The target is UPF0122 protein MFMK1_002037, from Bacillota.

Target sequence: MLVKTTRMARLFDFYGELLTEKQQLMIELYYHHDLSLGEISDQLAVSRQAVHDNLRRTEKILQEYENKIKLISRYENITLEIIGLQNLLDEAVQDPHLKQRGKKMLDAVKEKLIP

Starting nanobody sequence: EVQLQASGGGLVQAGGSLRLSCAASGSDSKILVMAWYRQSPGKERELVAKSHSEYSVEADSVKGRFTISNDAAKNTVDLQMNSLKPEDTAVYYCNALTVEITLPEYTSDKVWGQGTQVTVSS

In what follows, every structure and every effect on binding was inferred by computation, not observed in an experiment.

## Design 1: CDR2 and CDR3

The first design carried p.His52Val + p.Ser53Lys + p.Leu103Phe + p.Glu105Tyr, and it was predicted to bind more tightly than the starting nanobody. It became the reference. (Binder residues are numbered sequentially along the chain, not by an antibody scheme.) In CDR2, Val52 kept the contacts that His52 had made with the target's Gly84 and Leu88. Ser53 had made no steady contact, whereas Lys53 formed a salt bridge with the target's Glu81. In CDR3, Leu103 had lain against the target's Arg10, Phe14 and Tyr75; Phe103 kept the last two. Glu105 had been idle, and Tyr105 came only lightly against Tyr75 of the target. The new pairing of opposite charges at position 53 probably helped, but the four changes were not separated.

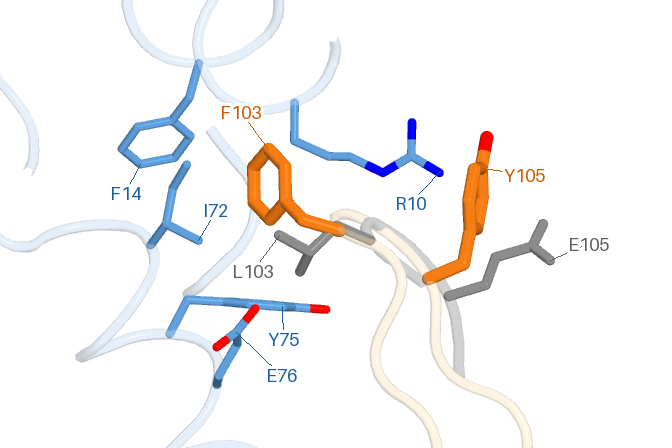
Close-up of p.Leu103Phe + p.Glu105Tyr, with the old side chains in gray, the new ones in orange and target residues Arg10, Phe14, Ile72, Tyr75 and Glu76 in blue. Here and below, any dashes link polar atoms that lie close in one sampled model; the text follows the consensus of the predictions, so the two can differ.

## Design 2: all three CDRs

The next design combined p.Val33Pro + p.Lys53Gln + p.Leu97Val + p.Ile101Val. It was predicted to bind much more weakly, so the reference stayed as it was. In the reference, Val33 in CDR1 touched the target's Asn87, Lys53 paired with Glu81, and Leu97 brushed Ile83 and Asn87. Ile101, in CDR3, lay among the target's Tyr75, Glu76, Thr79 and Leu80. The model gave no reliable placement for the replacements. Glutamine carries no charge, so the salt bridge to Glu81 could not have survived, which may be part of the loss.

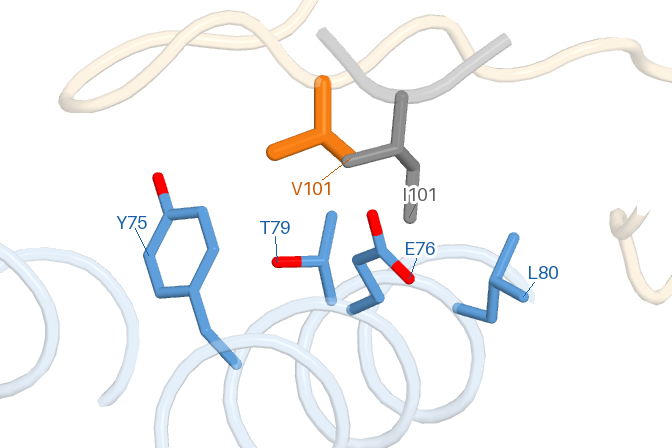
Close-up of p.Ile101Val beside target residues Tyr75, Glu76, Thr79 and Leu80.

## Design 3: CDR3

Here p.Ile101Tyr + p.Phe103Tyr were introduced together, and predicted affinity was far lower; the reference was retained. Ile101 had been in contact with the target's Tyr75, Glu76, Thr79 and Leu80, and Phe103 with its Phe14 and Tyr75. No dependable new contacts could be read from the model. Both substitutions added a polar hydroxyl group to side chains that had been purely hydrophobic, which may have suited these surroundings poorly, though the pair does not show which change mattered more.

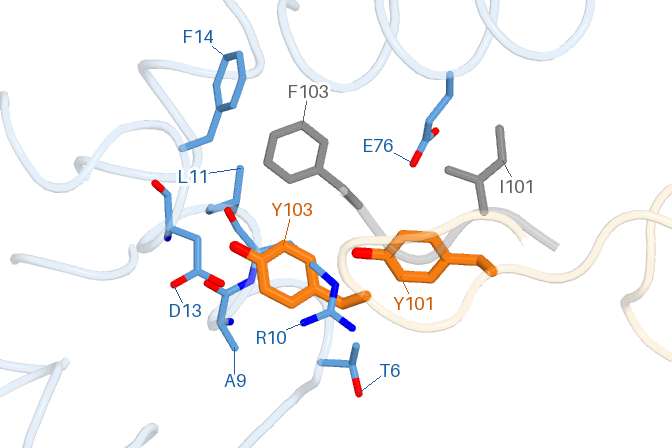
Close-up of p.Ile101Tyr + p.Phe103Tyr, laid onto the earlier design's pose, near target residues Thr6, Ala9, Arg10, Leu11, Asp13, Phe14 and Glu76.

## Design 4: CDR2 and CDR3

With p.Tyr55Trp + p.Ile101Val + p.Pro104Gly, the design was expected to be a weaker binder, and it was not carried forward. Tyr55 in CDR2 had rested on the target's Leu88, and Ile101 on Tyr75, Glu76, Thr79 and Leu80. Pro104 had made a hydrogen bond through its own backbone to the target's Tyr75. The new contacts were too uncertain to interpret. Glycine is smaller and more flexible than proline, but this design alone could not show whether that caused the drop.

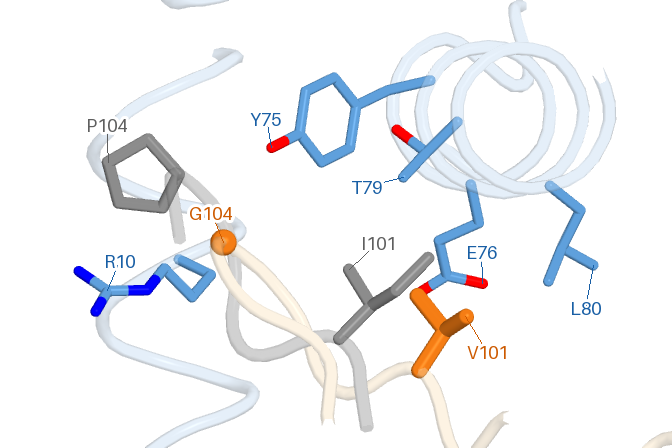
Close-up of p.Ile101Val + p.Pro104Gly beside target residues Arg10, Tyr75, Glu76, Thr79 and Leu80.

## Design 5: all three CDRs

This design joined p.Val33Ala + p.Val57Ala + p.Phe103Trp + p.Tyr105Asn, a set predicted to be strongly deleterious. The reference did not change. Val33 had touched the target's Asn87, Val57 in CDR2 its Glu91, and Phe103 its Phe14 and Tyr75, while Tyr105 had only grazed Tyr75. The variant's own contacts could not be assigned with confidence. The two alanines offered less side chain for contact than the valines, a plausible contribution. Tryptophan kept an aromatic ring at position 103, so loss of aromaticity there cannot be the explanation.

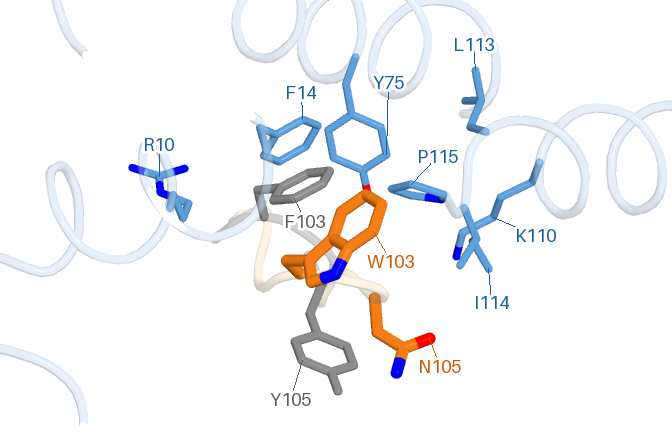
Close-up of p.Phe103Trp + p.Tyr105Asn near target residues Arg10, Phe14, Tyr75, Lys110, Leu113, Ile114 and Pro115.

## Design 6: CDR1 and CDR3

The substitutions p.Leu32Tyr + p.Ile101Ala + p.Phe103Tyr were predicted to diminish binding greatly, leaving the reference in place. Leu32, in CDR1, had sat against the target's Leu80, Ile83 and Gly84. Ile101 had met Tyr75, Glu76, Thr79 and Leu80, and Phe103 had met Phe14 and Tyr75. What replaced these contacts remained unclear. Alanine is much smaller than isoleucine and probably filled less of the space beside Leu80, but the three changes cannot be ranked.

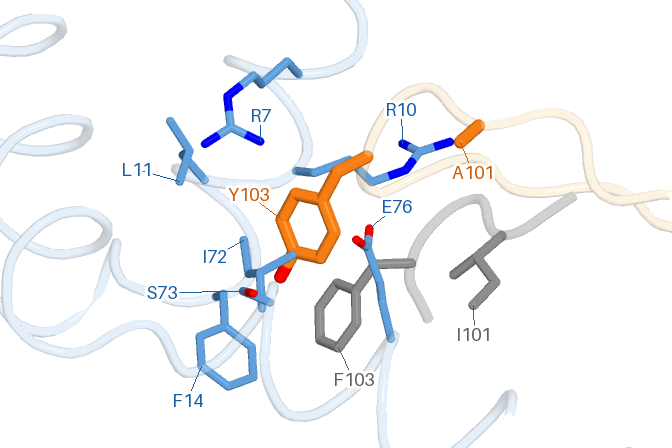
Close-up of p.Ile101Ala + p.Phe103Tyr, laid onto the earlier design's pose, near target residues Arg7, Arg10, Leu11, Phe14, Ile72, Ser73 and Glu76.

## Design 7: CDR2 and CDR3

For p.Lys50Gln + p.Ile101Leu, predicted affinity was lower, and the reference was kept. Lys50 in CDR2 had been a busy residue: its side chain hydrogen-bonded to the target's Asn87, including that residue's backbone, and formed a salt bridge with Glu91. Ile101 had its usual neighbors, Tyr75, Glu76, Thr79 and Leu80. The model did not settle on contacts for either newcomer. Glutamine can hydrogen-bond but has no charge to offer Glu91, which probably mattered, although the leucine change was made at the same time.

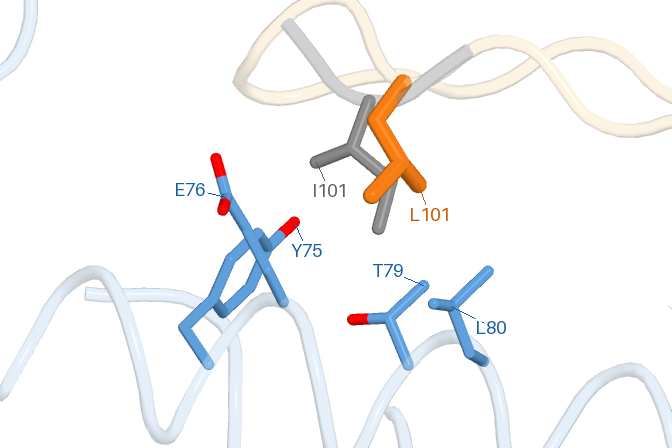
Close-up of p.Ile101Leu beside target residues Tyr75, Glu76, Thr79 and Leu80.

## Design 8: all three CDRs

The combination p.Val33Asn + p.Lys53Arg + p.Ile101His + p.Tyr105Leu was expected to be a far weaker binder. It was set aside. Before the change, Val33 contacted the target's Asn87, Lys53 was paired with Glu81, Ile101 lay by Tyr75, Glu76, Thr79 and Leu80, and Tyr105 barely reached Tyr75. No trustworthy contacts emerged afterward. Arginine keeps the positive charge of lysine, so charge loss at position 53 does not account for the result. Polar histidine in place of isoleucine, near Leu80, is a likelier contributor, but remains unproven.

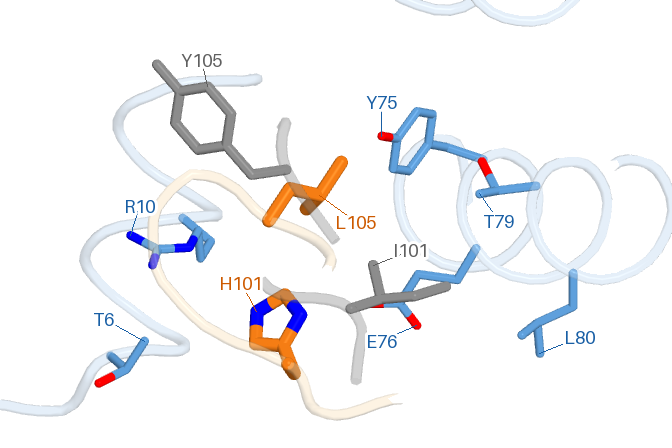
Close-up of p.Ile101His + p.Tyr105Leu, laid onto the earlier design's pose, near target residues Thr6, Arg10, Tyr75, Glu76, Thr79 and Leu80.

## Design 9: CDR2 and CDR3

Taken together, p.Tyr55Trp + p.Ile101Val were predicted to be neutral, and the reference remained unchanged. Trp55 stayed on the target's Leu88, as Tyr55 had, and Val101 kept all four of Ile101's neighbors: Tyr75, Glu76, Thr79 and Leu80. The only recorded loss was a contact between the binder's Tyr106 and the target's Thr79. Each exchange preserved the general character of the side chain, aromatic at 55 and branched hydrophobic at 101, which fits the flat result. Design 4 had differed from this one only by p.Pro104Gly, so the glycine accounted for its predicted loss in that setting.

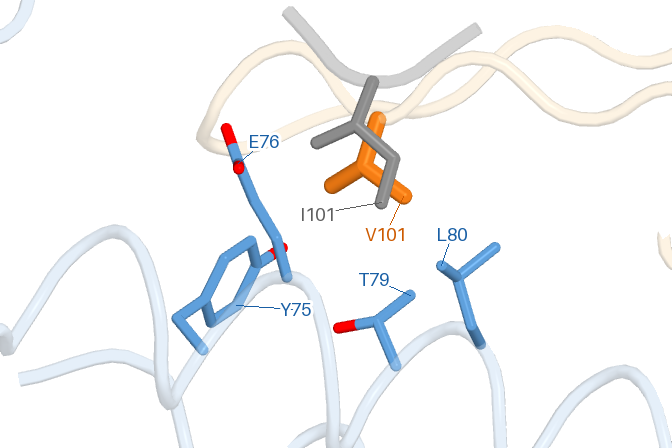
Close-up of p.Ile101Val with target residues Tyr75, Glu76, Thr79 and Leu80.

## Design 10: CDR2 and CDR3

The same two changes were then joined by a third, as p.Tyr55Trp + p.Ile101Val + p.Tyr106Ile. This design was predicted to bind more tightly and became the new reference. Tyr106, in CDR3, had touched the target's Thr79 and Ile83 and hydrogen-bonded to its Lys110; Ile106 kept only Ile83. Val101 no longer touched Tyr75. The backbone of Phe103 gained a hydrogen bond to Glu76, while Pro104 lost its own to Tyr75. Since the first two substitutions had been neutral as a pair, the gain traced to p.Tyr106Ile in their company. A hydrophobic side chain suits Ile83, which may have outweighed the lost hydrogen bond.

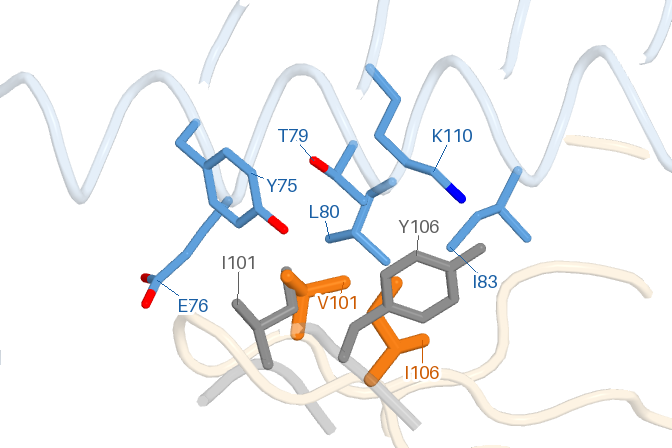
Close-up of p.Ile101Val + p.Tyr106Ile near target residues Tyr75, Glu76, Thr79, Leu80, Ile83 and Lys110.

## Design 11: CDR3

Next came p.Tyr105Asp + p.Ile106Tyr, which returned tyrosine to position 106. The pair was predicted to be deleterious, and the reference stood. Tyr105 had only skimmed the target's Arg10, and Asp105 was no better anchored, lightly touching Tyr75 and Lys110. Tyr106 still met Ile83. Elsewhere, the backbone of Val101 gained a hydrogen bond to Arg10, but that of Phe103 lost its bond to Glu76. That loss may have contributed; the contacts do not divide the blame between the two substitutions.

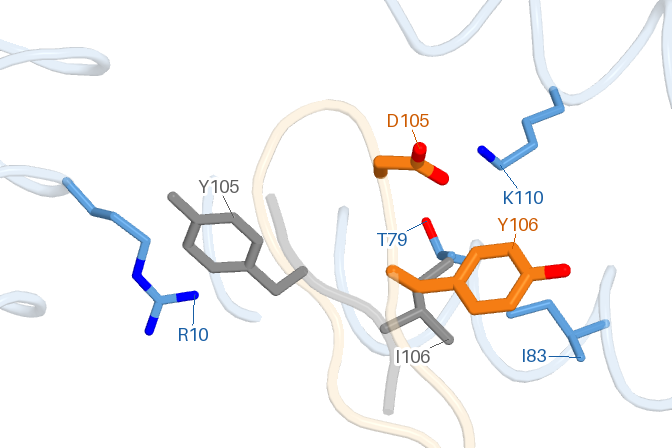
Close-up of p.Tyr105Asp + p.Ile106Tyr near target residues Arg10, Thr79, Ile83 and Lys110.

## Design 12: CDR1 and CDR3

With p.Leu32Tyr + p.Pro104Ile, predicted affinity fell steeply, and the design was dropped. In the reference, Leu32 lay on the target's Ile83 and Gly84, and Pro104 on its Arg10. The model left the new arrangement unresolved. Tyrosine is larger and more polar than leucine, which may have fitted poorly beside Ile83. It had also been present in design 6, another large predicted loss, but in neither case was it tested alone.

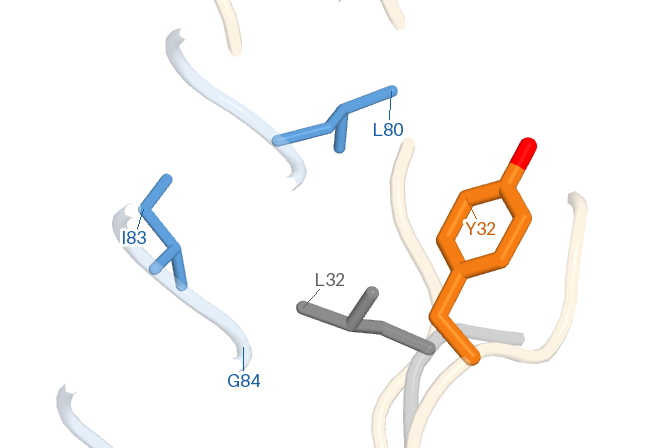
Close-up of p.Leu32Tyr, laid onto the earlier design's pose, beside target residues Leu80, Ile83 and Gly84.

## Design 13: CDR3

A single substitution, p.Phe103Thr, was predicted to diminish binding severely. The reference was retained. Phe103 had touched the target's Arg10, Phe14 and Tyr75, and its backbone had hydrogen-bonded to Arg10 and Glu76. No secure contacts could be given for Thr103. Because nothing else was altered, the predicted loss belonged to this position. Threonine is small and has no aromatic ring, so it probably could not replace the broad hydrophobic contact.

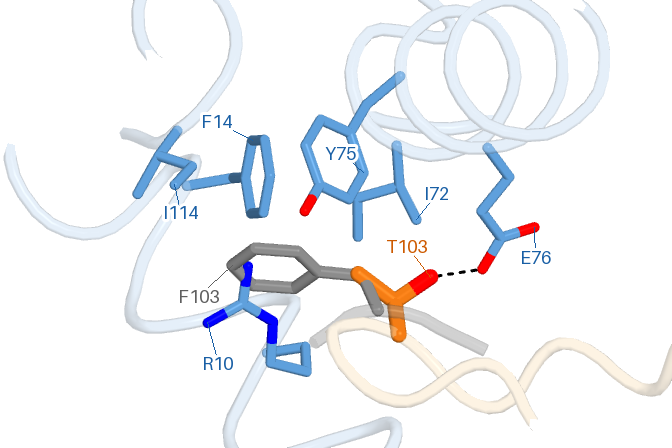
Close-up of p.Phe103Thr near target residues Arg10, Phe14, Ile72, Tyr75, Glu76 and Ile114.

## Design 14: CDR2 and CDR3

The set p.Lys53Asn + p.Val101His + p.Pro104Tyr was predicted to bind much more weakly, and the reference held. Lys53 had supplied the salt bridge to the target's Glu81, Val101 had touched Glu76, Thr79 and Leu80, and Pro104 had leaned on Arg10. The replacements had no well-defined positions. Asparagine is uncharged and could not have maintained the pairing with Glu81, a likely cost, but one that cannot be separated from the other two changes.

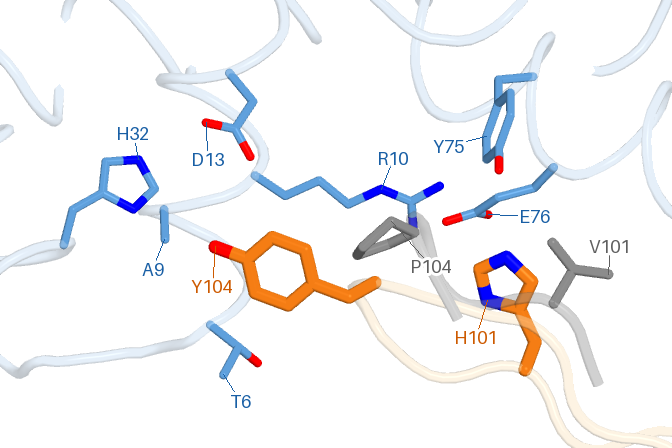
Close-up of p.Val101His + p.Pro104Tyr near target residues Thr6, Ala9, Arg10, Asp13, His32, Tyr75 and Glu76.

## Design 15: CDR3

On its own, p.Pro104Gly was predicted to boost binding, and this design became the reference. Pro104 had rested on the target's Arg10; Gly104 instead made backbone hydrogen bonds to Arg10 and Glu76. Phe103 gained Arg7 and Leu11 but gave up Phe14, and Lys50 regained contact with Glu91. Val99 lost Ile83, and Val101 lost Thr79. Glycine's small size and flexibility may have let the loop settle into this arrangement. The same substitution had been unfavorable when Tyr106 was present, so its predicted value depended on its surroundings.

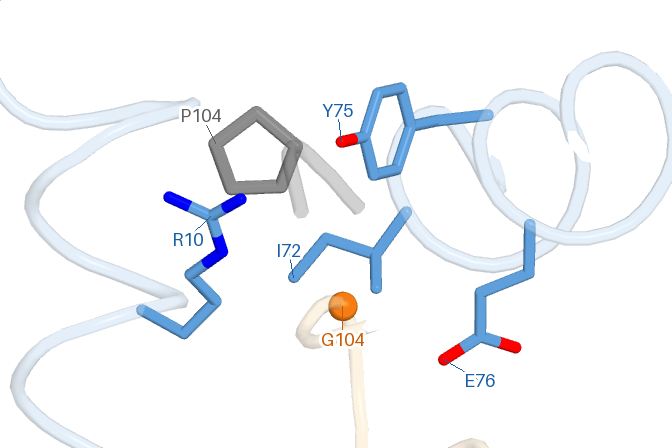
Close-up of p.Pro104Gly, with the old binder laid onto the new pose, near target residues Arg10, Ile72, Tyr75 and Glu76.

## Design 16: CDR3

The substitution p.Thr98Ala was predicted to be neutral, and the reference was not replaced. Thr98 had no steady contact with the target, and neither did Ala98. With no partner to lose, a smaller, less polar side chain would be expected to matter little here.

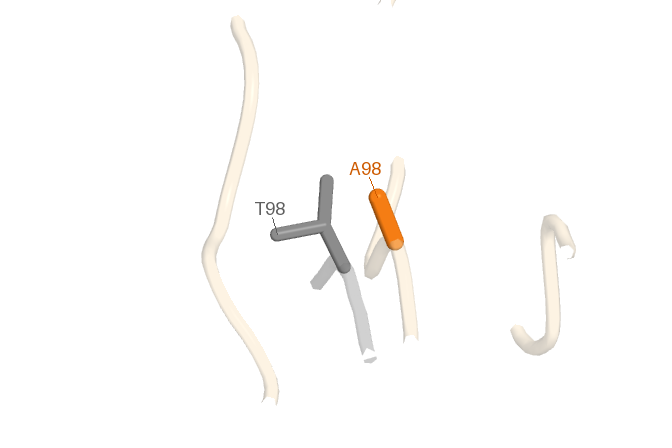
Close-up of p.Thr98Ala, where no target residue is near enough to be drawn.

## Design 17: CDR3

The paired changes p.Phe103Gly + p.Tyr105Ser were expected to make a far weaker binder, so the reference was kept. By this stage Phe103 touched the target's Arg7, Arg10, Leu11, Glu66 and Ile72, with a backbone hydrogen bond to Glu76, and Tyr105 lay against Arg10. The variant's contacts could not be established. Both substitutions removed an aromatic ring, and glycine left no side chain at all at position 103, which probably stripped away much of the contact surface.

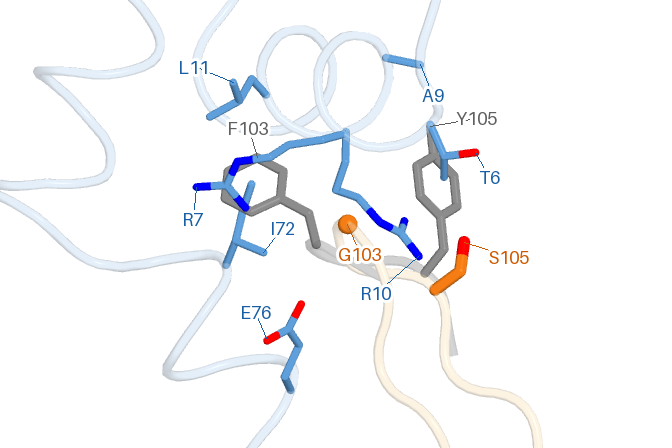
Close-up of p.Phe103Gly + p.Tyr105Ser near target residues Thr6, Arg7, Ala9, Arg10, Leu11, Ile72 and Glu76.

## Design 18: CDR3

In this design, p.Thr102Asn + p.Ser108Thr were predicted to be beneficial together, and it replaced the reference. Asn102 touched the target's Glu76 as faintly as Thr102 had. Ser108 had made no steady contact, and Thr108 only brushed Ile83. Such slight differences do not explain the gain, nor do they show which substitution was responsible.

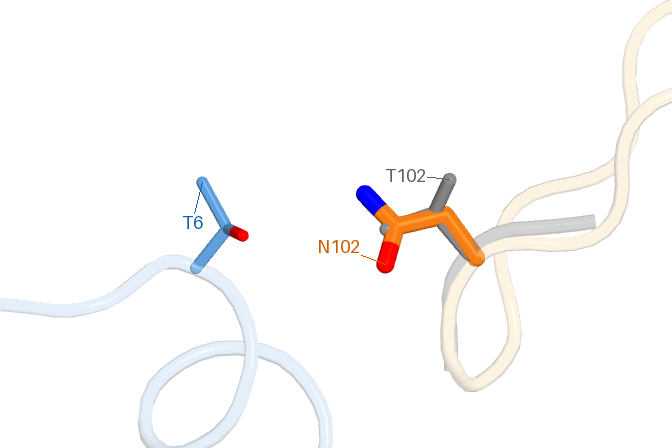
Close-up of p.Thr102Asn, with target residue Thr6 drawn.

## The final design

Design 18 was the overall best, predicted to bind far more tightly than the starting nanobody, with moderate confidence in its modelled interface.

Final nanobody sequence: EVQLQASGGGLVQAGGSLRLSCAASGSDSKILVMAWYRQSPGKERELVAKSVKEWSVEADSVKGRFTISNDAAKNTVDLQMNSLKPEDTAVYYCNALTVEVNFGYITTDKVWGQGTQVTVSS

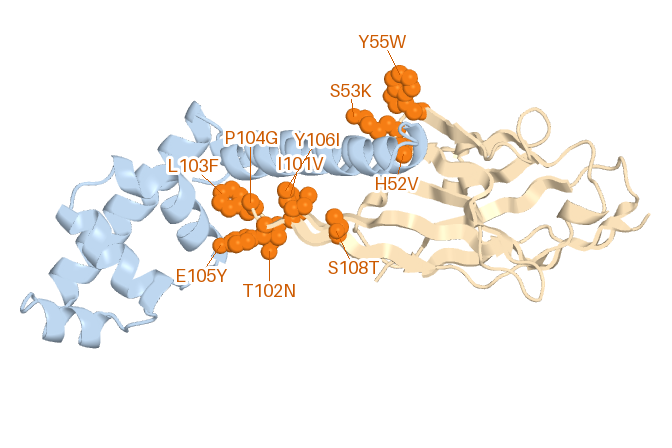
The whole final complex, with the target in pale blue, the binder in pale orange and the side chains that differ from the start as orange spheres.

## What this target wants from a binder

The predictions favored a hydrophobic CDR3 flanked by positive charge in CDR2. Position 103 was the clearest anchor. Phenylalanine served it well among the target's Arg7, Arg10, Leu11, Glu66 and Ile72, and threonine alone was enough for a large predicted loss. Tyrosine, tryptophan and glycine also appeared only in much weaker designs, though always with other changes.

Position 101 favored a branched hydrophobic residue, isoleucine or valine, against Glu76 and Leu80. Designs with tyrosine, alanine, leucine or histidine there all fared worse, but none tested the position alone. At 106, isoleucine was preferred to tyrosine. Glycine at 104 was favorable once Ile106 was in place and unfavorable before, so these neighbors are best chosen together.

In CDR2, lysines at 50 and 53 faced the acidic Glu91 and Glu81. Neutral replacements are best avoided, and even arginine at 53 came in a losing combination. Leucine at 32 and valine at 33 also seemed worth keeping, since every design that changed them was predicted to be much weaker, again in company. Tyrosine at 105 was part of the first gain, and each later design that replaced it did worse, never in isolation. Position 98, away from the target, appeared free to vary.